# Reshaping a nanobody against a Persicobacter ACT domain

The target was an ACT domain-containing protein from Persicobacter, possibly just one domain of it.

Target sequence: MEKQFWITLFTDEGDNTLKSITDTFLSQEINIQQMSAKESLIPSLMQYDILVNLNPSAIKALQKGLSKLNTVHKALSYEPKEKSSSNTREKIKVALKAVVRKKQMIPMLSAS

The site spanned a strand surface, an adjoining loop and a lysine-rich helical stretch.

Starting nanobody: QVQLVESGGGLVQAGGSLRLSCAASGSSERIDDVGWYRQAPGKQRDFLAVILFDGSSVYADSVKGRFTISRDNAKNTAYLQMNSLKVEDTAVYYCAAEIEDSFGPPYWGQGTQVTVSS

All structures and binding outcomes here were computed predictions, with no assay behind them. Numbering runs sequentially along each chain, without an antibody scheme. Substitutions were always in the nanobody, and each variant was compared with the parent sequence, the best design so far.

## 1. Positions 50 and 103

The first variant, V to I at position 50 and F to L at position 103, was inferior by the score. I50 kept the contacts with target L41 and I42. In CDR3, however, F103 had lain against target W6, D49, Y78 and K83, and leucine reached only D49 and K83. Losing the aromatic partners was a plausible cause.

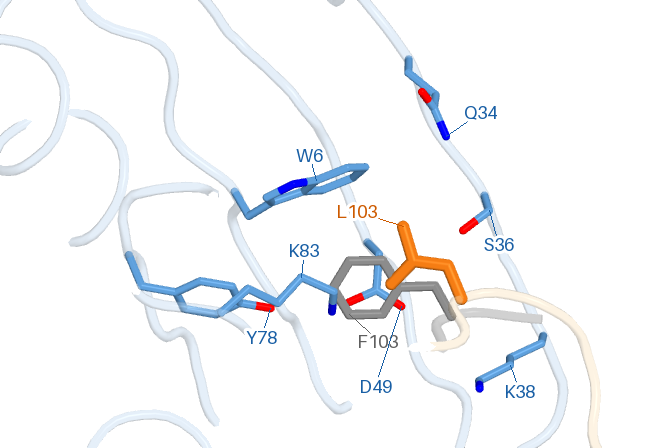
F to L at position 103 near target W6, D49 and Y78, with the old side chain gray, the new one orange and target residues blue. Each close-up shows one of several predicted models, with close polar atoms joined by dashes; some don't hold up in repeat predictions, and the text doesn't count them.

## 2. Positions 53 and 103

Changing F to Q at position 53 and F to M at position 103 was predicted to be damaging. CDR2's F53 had rested on target R89, which glutamine only grazed. Methionine traded the ring's partners for target S36, and the pose moved. Either lost ring could have mattered.

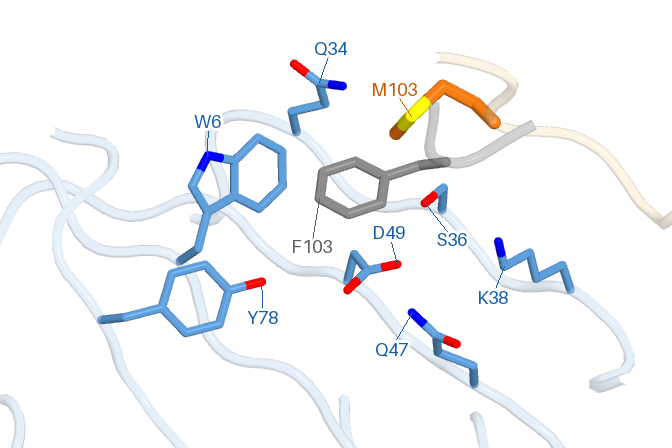
F to M at position 103, with target W6, S36, D49 and Y78.

## 3. Positions 53 and 59

F to N at position 53, with Y to I at position 59, also proved inferior by the score. Asparagine left target R89 and merely brushed K93, while position 59 had no stable contact either way. New salt bridges from CDR3 apparently did not compensate.

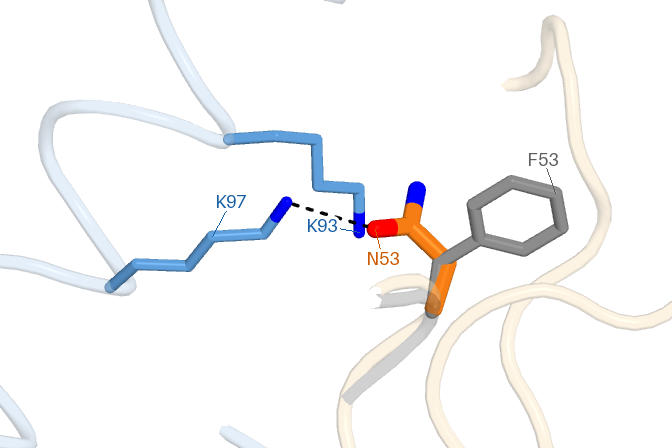
F to N at position 53 near target K93 and K97, with the old binder overlaid on the new pose.

## 4. Positions 34 and 58

Pairing V to L at position 34 with V to F at position 58 was predicted to be damaging. Neither larger side chain found a new partner: 34 still skimmed target L41, and 58 still met V100. Elsewhere, nanobody F53 lost target R89, but the contacts offered no clear explanation.

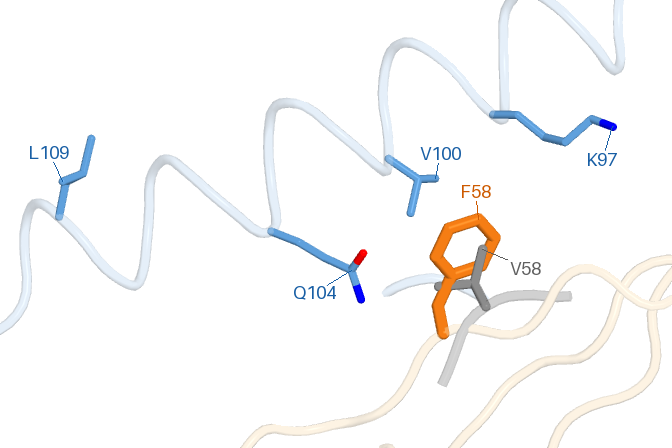
V to F at position 58, with target K97, V100 and Q104.

## 5. Positions 33 and 58

D to I at position 33, together with V to L at position 58, was predicted to be strongly advantageous and became the parent sequence. In CDR1, D33 had formed a salt bridge with target K93; isoleucine instead nestled against L41, I42 and L96. In CDR2, L58 extended valine's contact with target V100 to P43, K103 and Q104. Nanobody L52 also gained target L96 and V100. Burying this hydrophobic surface probably outweighed the lost salt bridges, though neither substitution could take sole credit.

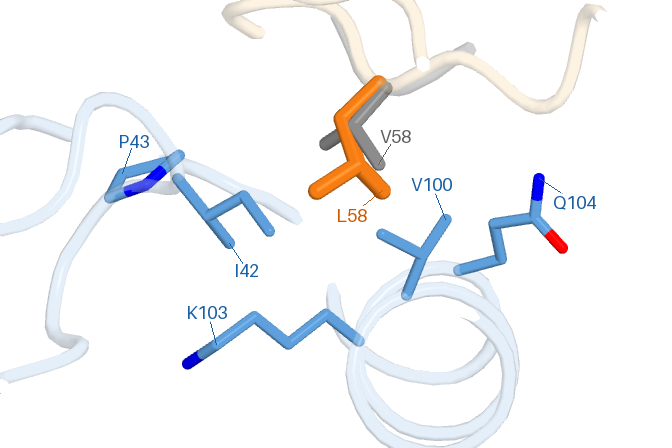
V to L at position 58 near target P43, V100, K103 and Q104, with the old binder overlaid on the new pose.

## 6. Positions 58 and 103

A variant with L to F at position 58 and F to I at position 103 was far inferior by the score. F58 gained target R101 but surrendered P43 and K103. I103 kept no lasting contact where the ring had met target W6, D49 and K83. Nanobody I33, V50 and L52 lost packing too, suggesting a generally poorer fit.

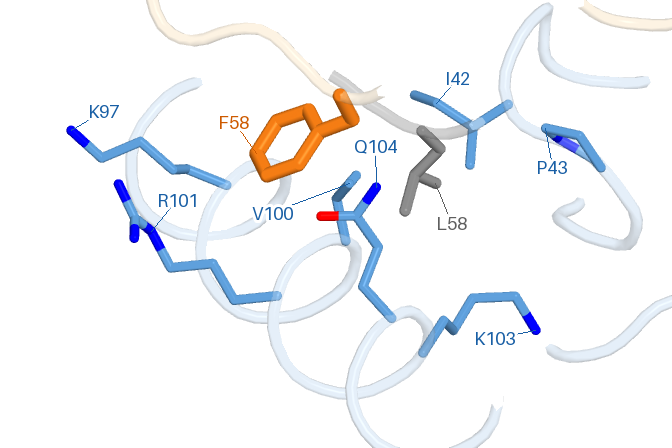
L to F at position 58, with target P43, V100, R101 and K103.

## 7. Position 52

On its own, L to W at position 52 was predicted to be severely damaging. This CDR2 leucine had sat among target I42, L96, K97 and V100. Tryptophan exchanged I42 and V100 for K93, and the nanobody shifted. The indole was probably too bulky, and new salt bridges elsewhere did not rescue it.

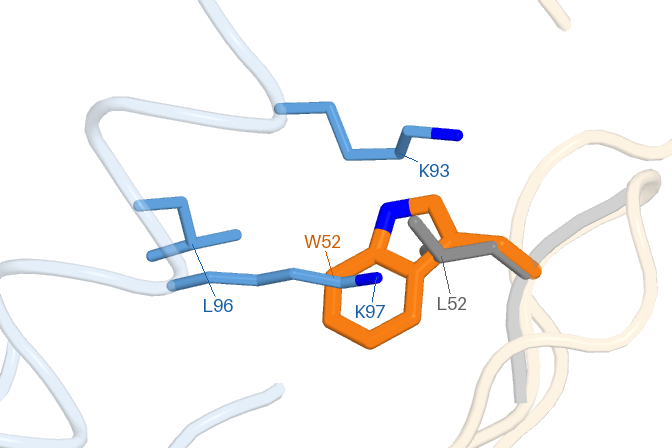
L to W at position 52 near target K93, L96 and K97, with the old binder overlaid on the new pose.

## 8. Position 58

Substituting L to R at position 58 gave a far inferior variant by the score. Arginine retained target Q104 but lost P43, V100 and K103. A positive charge presumably suited neither the nonpolar surface nor the neighboring lysine.

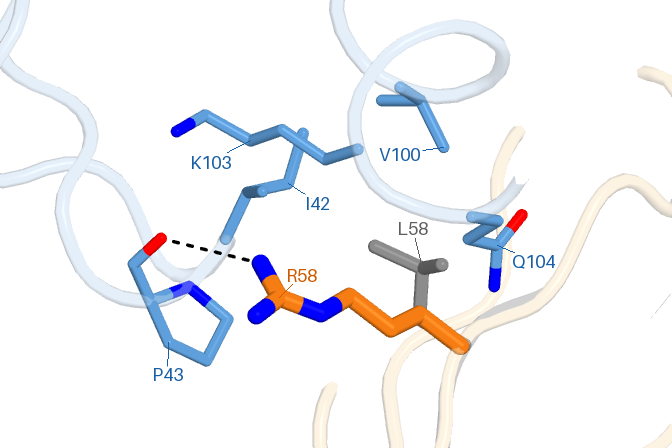
L to R at position 58, with target P43, V100, K103 and Q104.

## 9. Position 33

Trimming I to A at position 33 was predicted to be highly damaging. Where isoleucine had packed against target L41, I42 and L96, alanine scarcely reached L41, and other nanobody residues lost contacts too. This single substitution argued that the position needed enough hydrophobic bulk to span loop and helix.

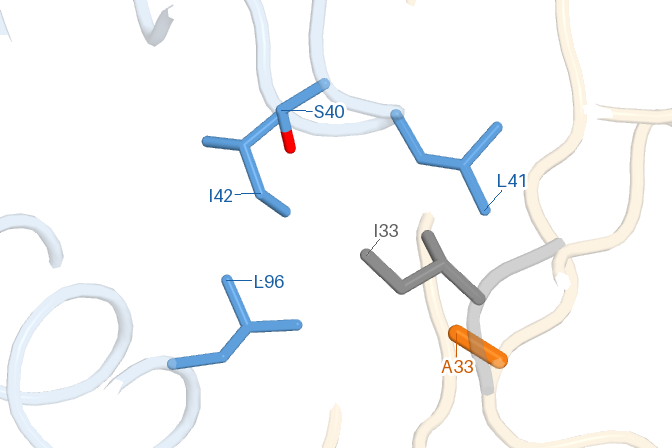
I to A at position 33, with target L41, I42 and L96.

## 10. Position 57

S to Q at position 57 was predicted to be tolerated, leaving the parent sequence in place. Both residues made a backbone hydrogen bond to target Q104, which likely explained why the side chain mattered little here.

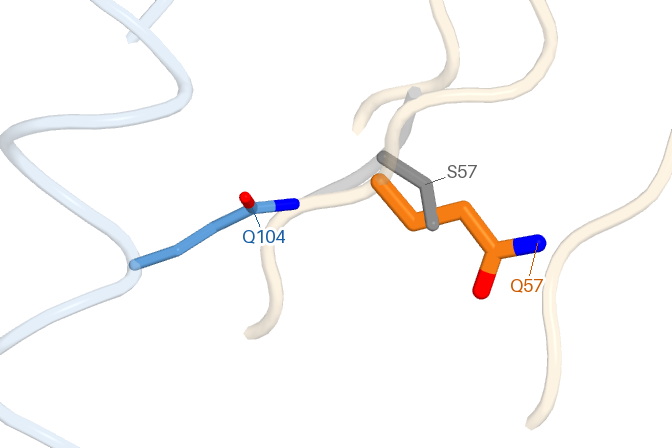
S to Q at position 57, with target Q104.

## 11. Positions 56 and 98

Combining S to T at position 56 with E to D at position 98 was superior by the score, and both were carried forward. Threonine's extra methyl turned a glancing contact with target V100 into packing. In CDR3, the shorter acid gave up hydrogen bonds to target S40 and the L41 backbone, plus packing on L41, for a salt bridge with K38. Nanobody D61 also reached target M108. Either substitution might have supplied the gain.

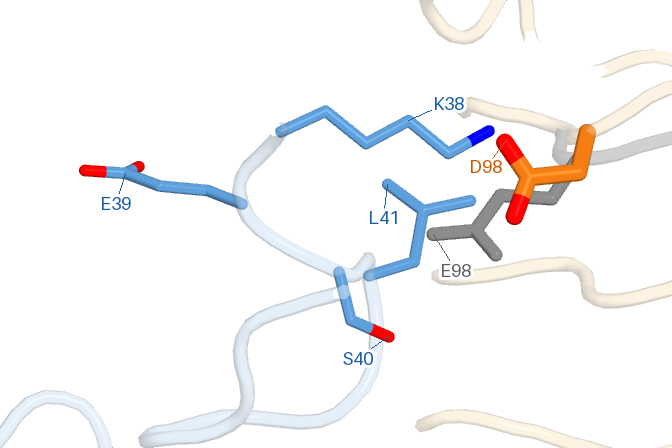
E to D at position 98, with target K38, S40 and L41.

## 12. Positions 53 and 56

F to I at position 53 and T to I at position 56 were together predicted to be tolerated, and were not kept. I53 largely withdrew from target K93, where the ring now rested, while I56 added target K97 to V100. The loss and gain may have canceled.

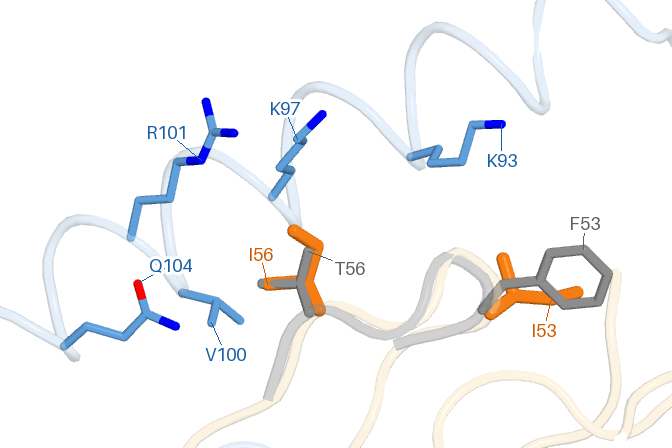
T to I at position 56 and F to I at position 53, with target K93, K97 and V100.

## 13. Positions 54 and 58

With D to N at position 54 and L to W at position 58, the variant was far inferior by the score. No reliable pose emerged, so new contacts could not be read. Neutralizing D54 removed the charge that had paired with target K97, and tryptophan may have crowded leucine's place beside P43, K103 and Q104.

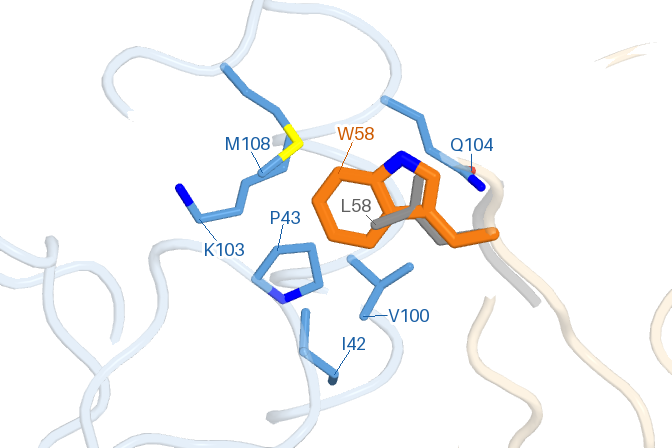
L to W at position 58, with target P43, K103 and Q104.

## 14. Position 32

D to L at position 32 was predicted to be advantageous and joined the parent sequence. This CDR1 aspartate no longer had a steady partner, whereas leucine packed against target K93 and L96. Lysine's hydrocarbon stem can serve as a nonpolar surface, so leucine probably extended the hydrophobic patch. The gain came despite nanobody R30 approaching the like-charged target R89.

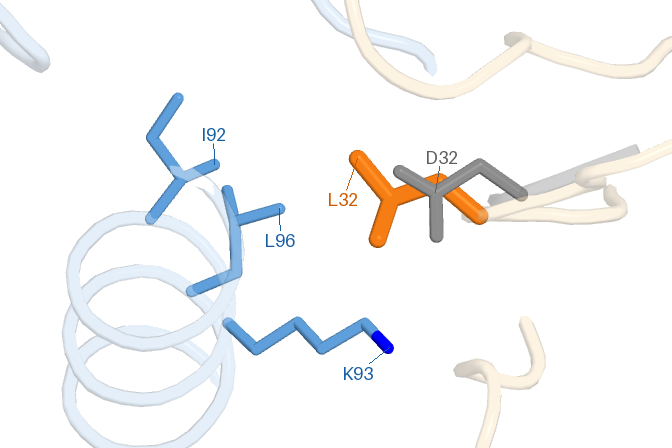
D to L at position 32, with target I92, K93 and L96.

## 15. Position 103

Adding a hydroxyl, F to Y at position 103, was predicted to be severely damaging. Tyrosine hydrogen-bonded to target Q34 in place of packing against W6, D49 and K83. The pose moved, and nanobody I33 lost target L96. The hydroxyl apparently could not be accommodated in the original arrangement.

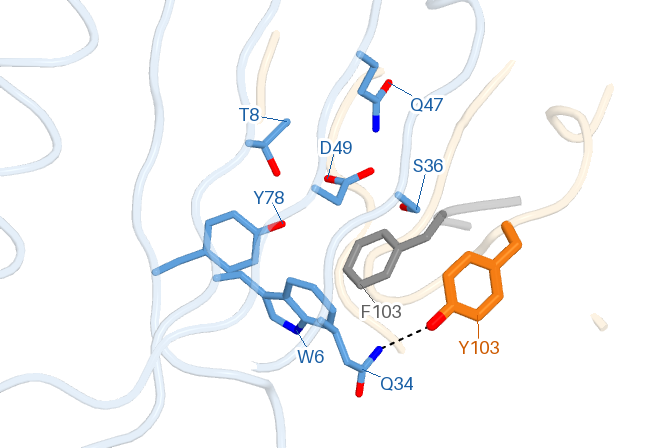
F to Y at position 103, with target W6, Q34 and D49.

## 16. Positions 57 and 96

S to D at position 57, alongside A to W at position 96, was far inferior by the score and yielded no trustworthy pose. The small A96, at the base of CDR3, had packed against target L41, so tryptophan plausibly clashed there. Position 57, bonded through the backbone to target Q104, had accepted glutamine, but aspartate's charge could not be ruled out.

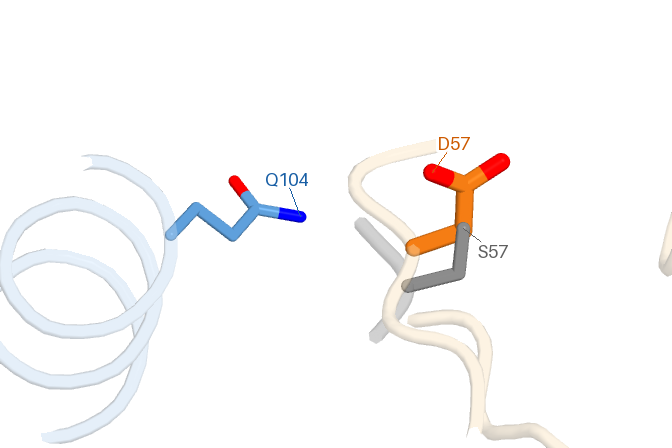
S to D at position 57, with target Q104.

## 17. Positions 98 and 102

D to E at position 98, with S to N at position 102, was about level by the score and was not adopted. Glutamate kept the salt bridge to target K38 and regained hydrogen bonds to S40 and L41. N102 preserved serine's backbone bond to K38, while nanobody I33 lost target L96. Either acid seemed workable at 98.

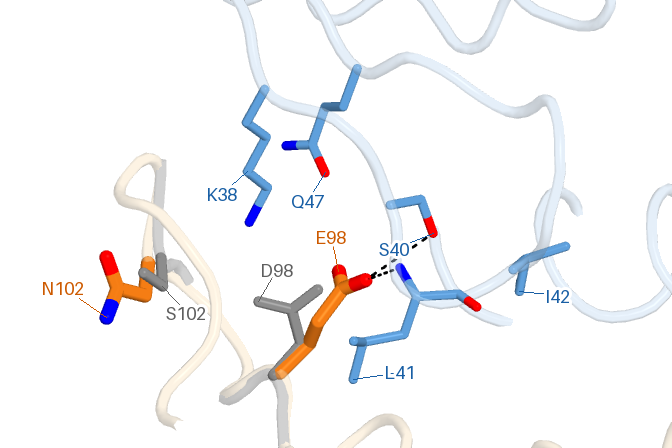
D to E at position 98 and S to N at position 102, with target K38, S40 and L41.

## What the predictions favored

The best design was variant 14, far superior to the start by the score, with a confidently predicted interface. It carried L32, I33, T56, L58 and D98.

Final nanobody: QVQLVESGGGLVQAGGSLRLSCAASGSSERILIVGWYRQAPGKQRDFLAVILFDGTSLYADSVKGRFTISRDNAKNTAYLQMNSLKVEDTAVYYCAADIEDSFGPPYWGQGTQVTVSS

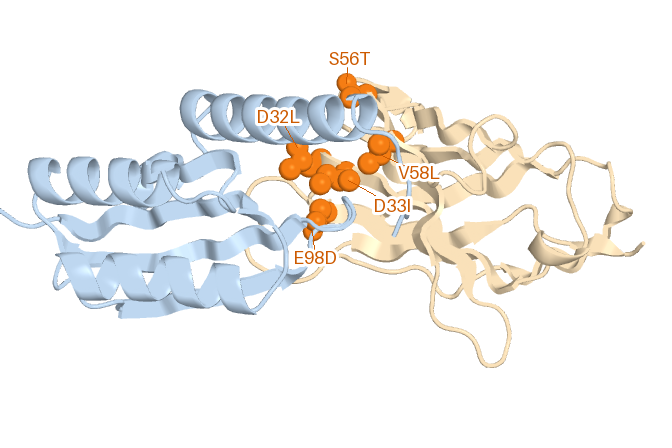
The whole final complex, with the target pale blue, the nanobody pale orange and side chains differing from the start as orange spheres.

Above all, the predictions favored medium-sized aliphatic side chains over the target's hydrophobic loop and helix: isoleucine at 33 against L41, I42 and L96, and leucines at 32 against K93 and L96, at 52 against L96 and V100, and at 58 against P43, K103 and Q104. On the strand surface, they preferred phenylalanine at 103, beside target W6 and D49.

Around that core, the best model placed nanobody acids at 54, 98, 100 and 101 against target K97, K38, K93 and R89, although acids at 32 and 33 gave way to hydrophobic residues. Positions 57 and 102, which bonded through the backbone, allowed some variation.

The predictions argued against alanine at 33, tryptophan at 52, arginine at 58 and tyrosine at 103. Less certainly, because other substitutions accompanied them, they also disfavored aromatics at 58, bulk at 96, polar residues at 53 and nonaromatic residues at 103.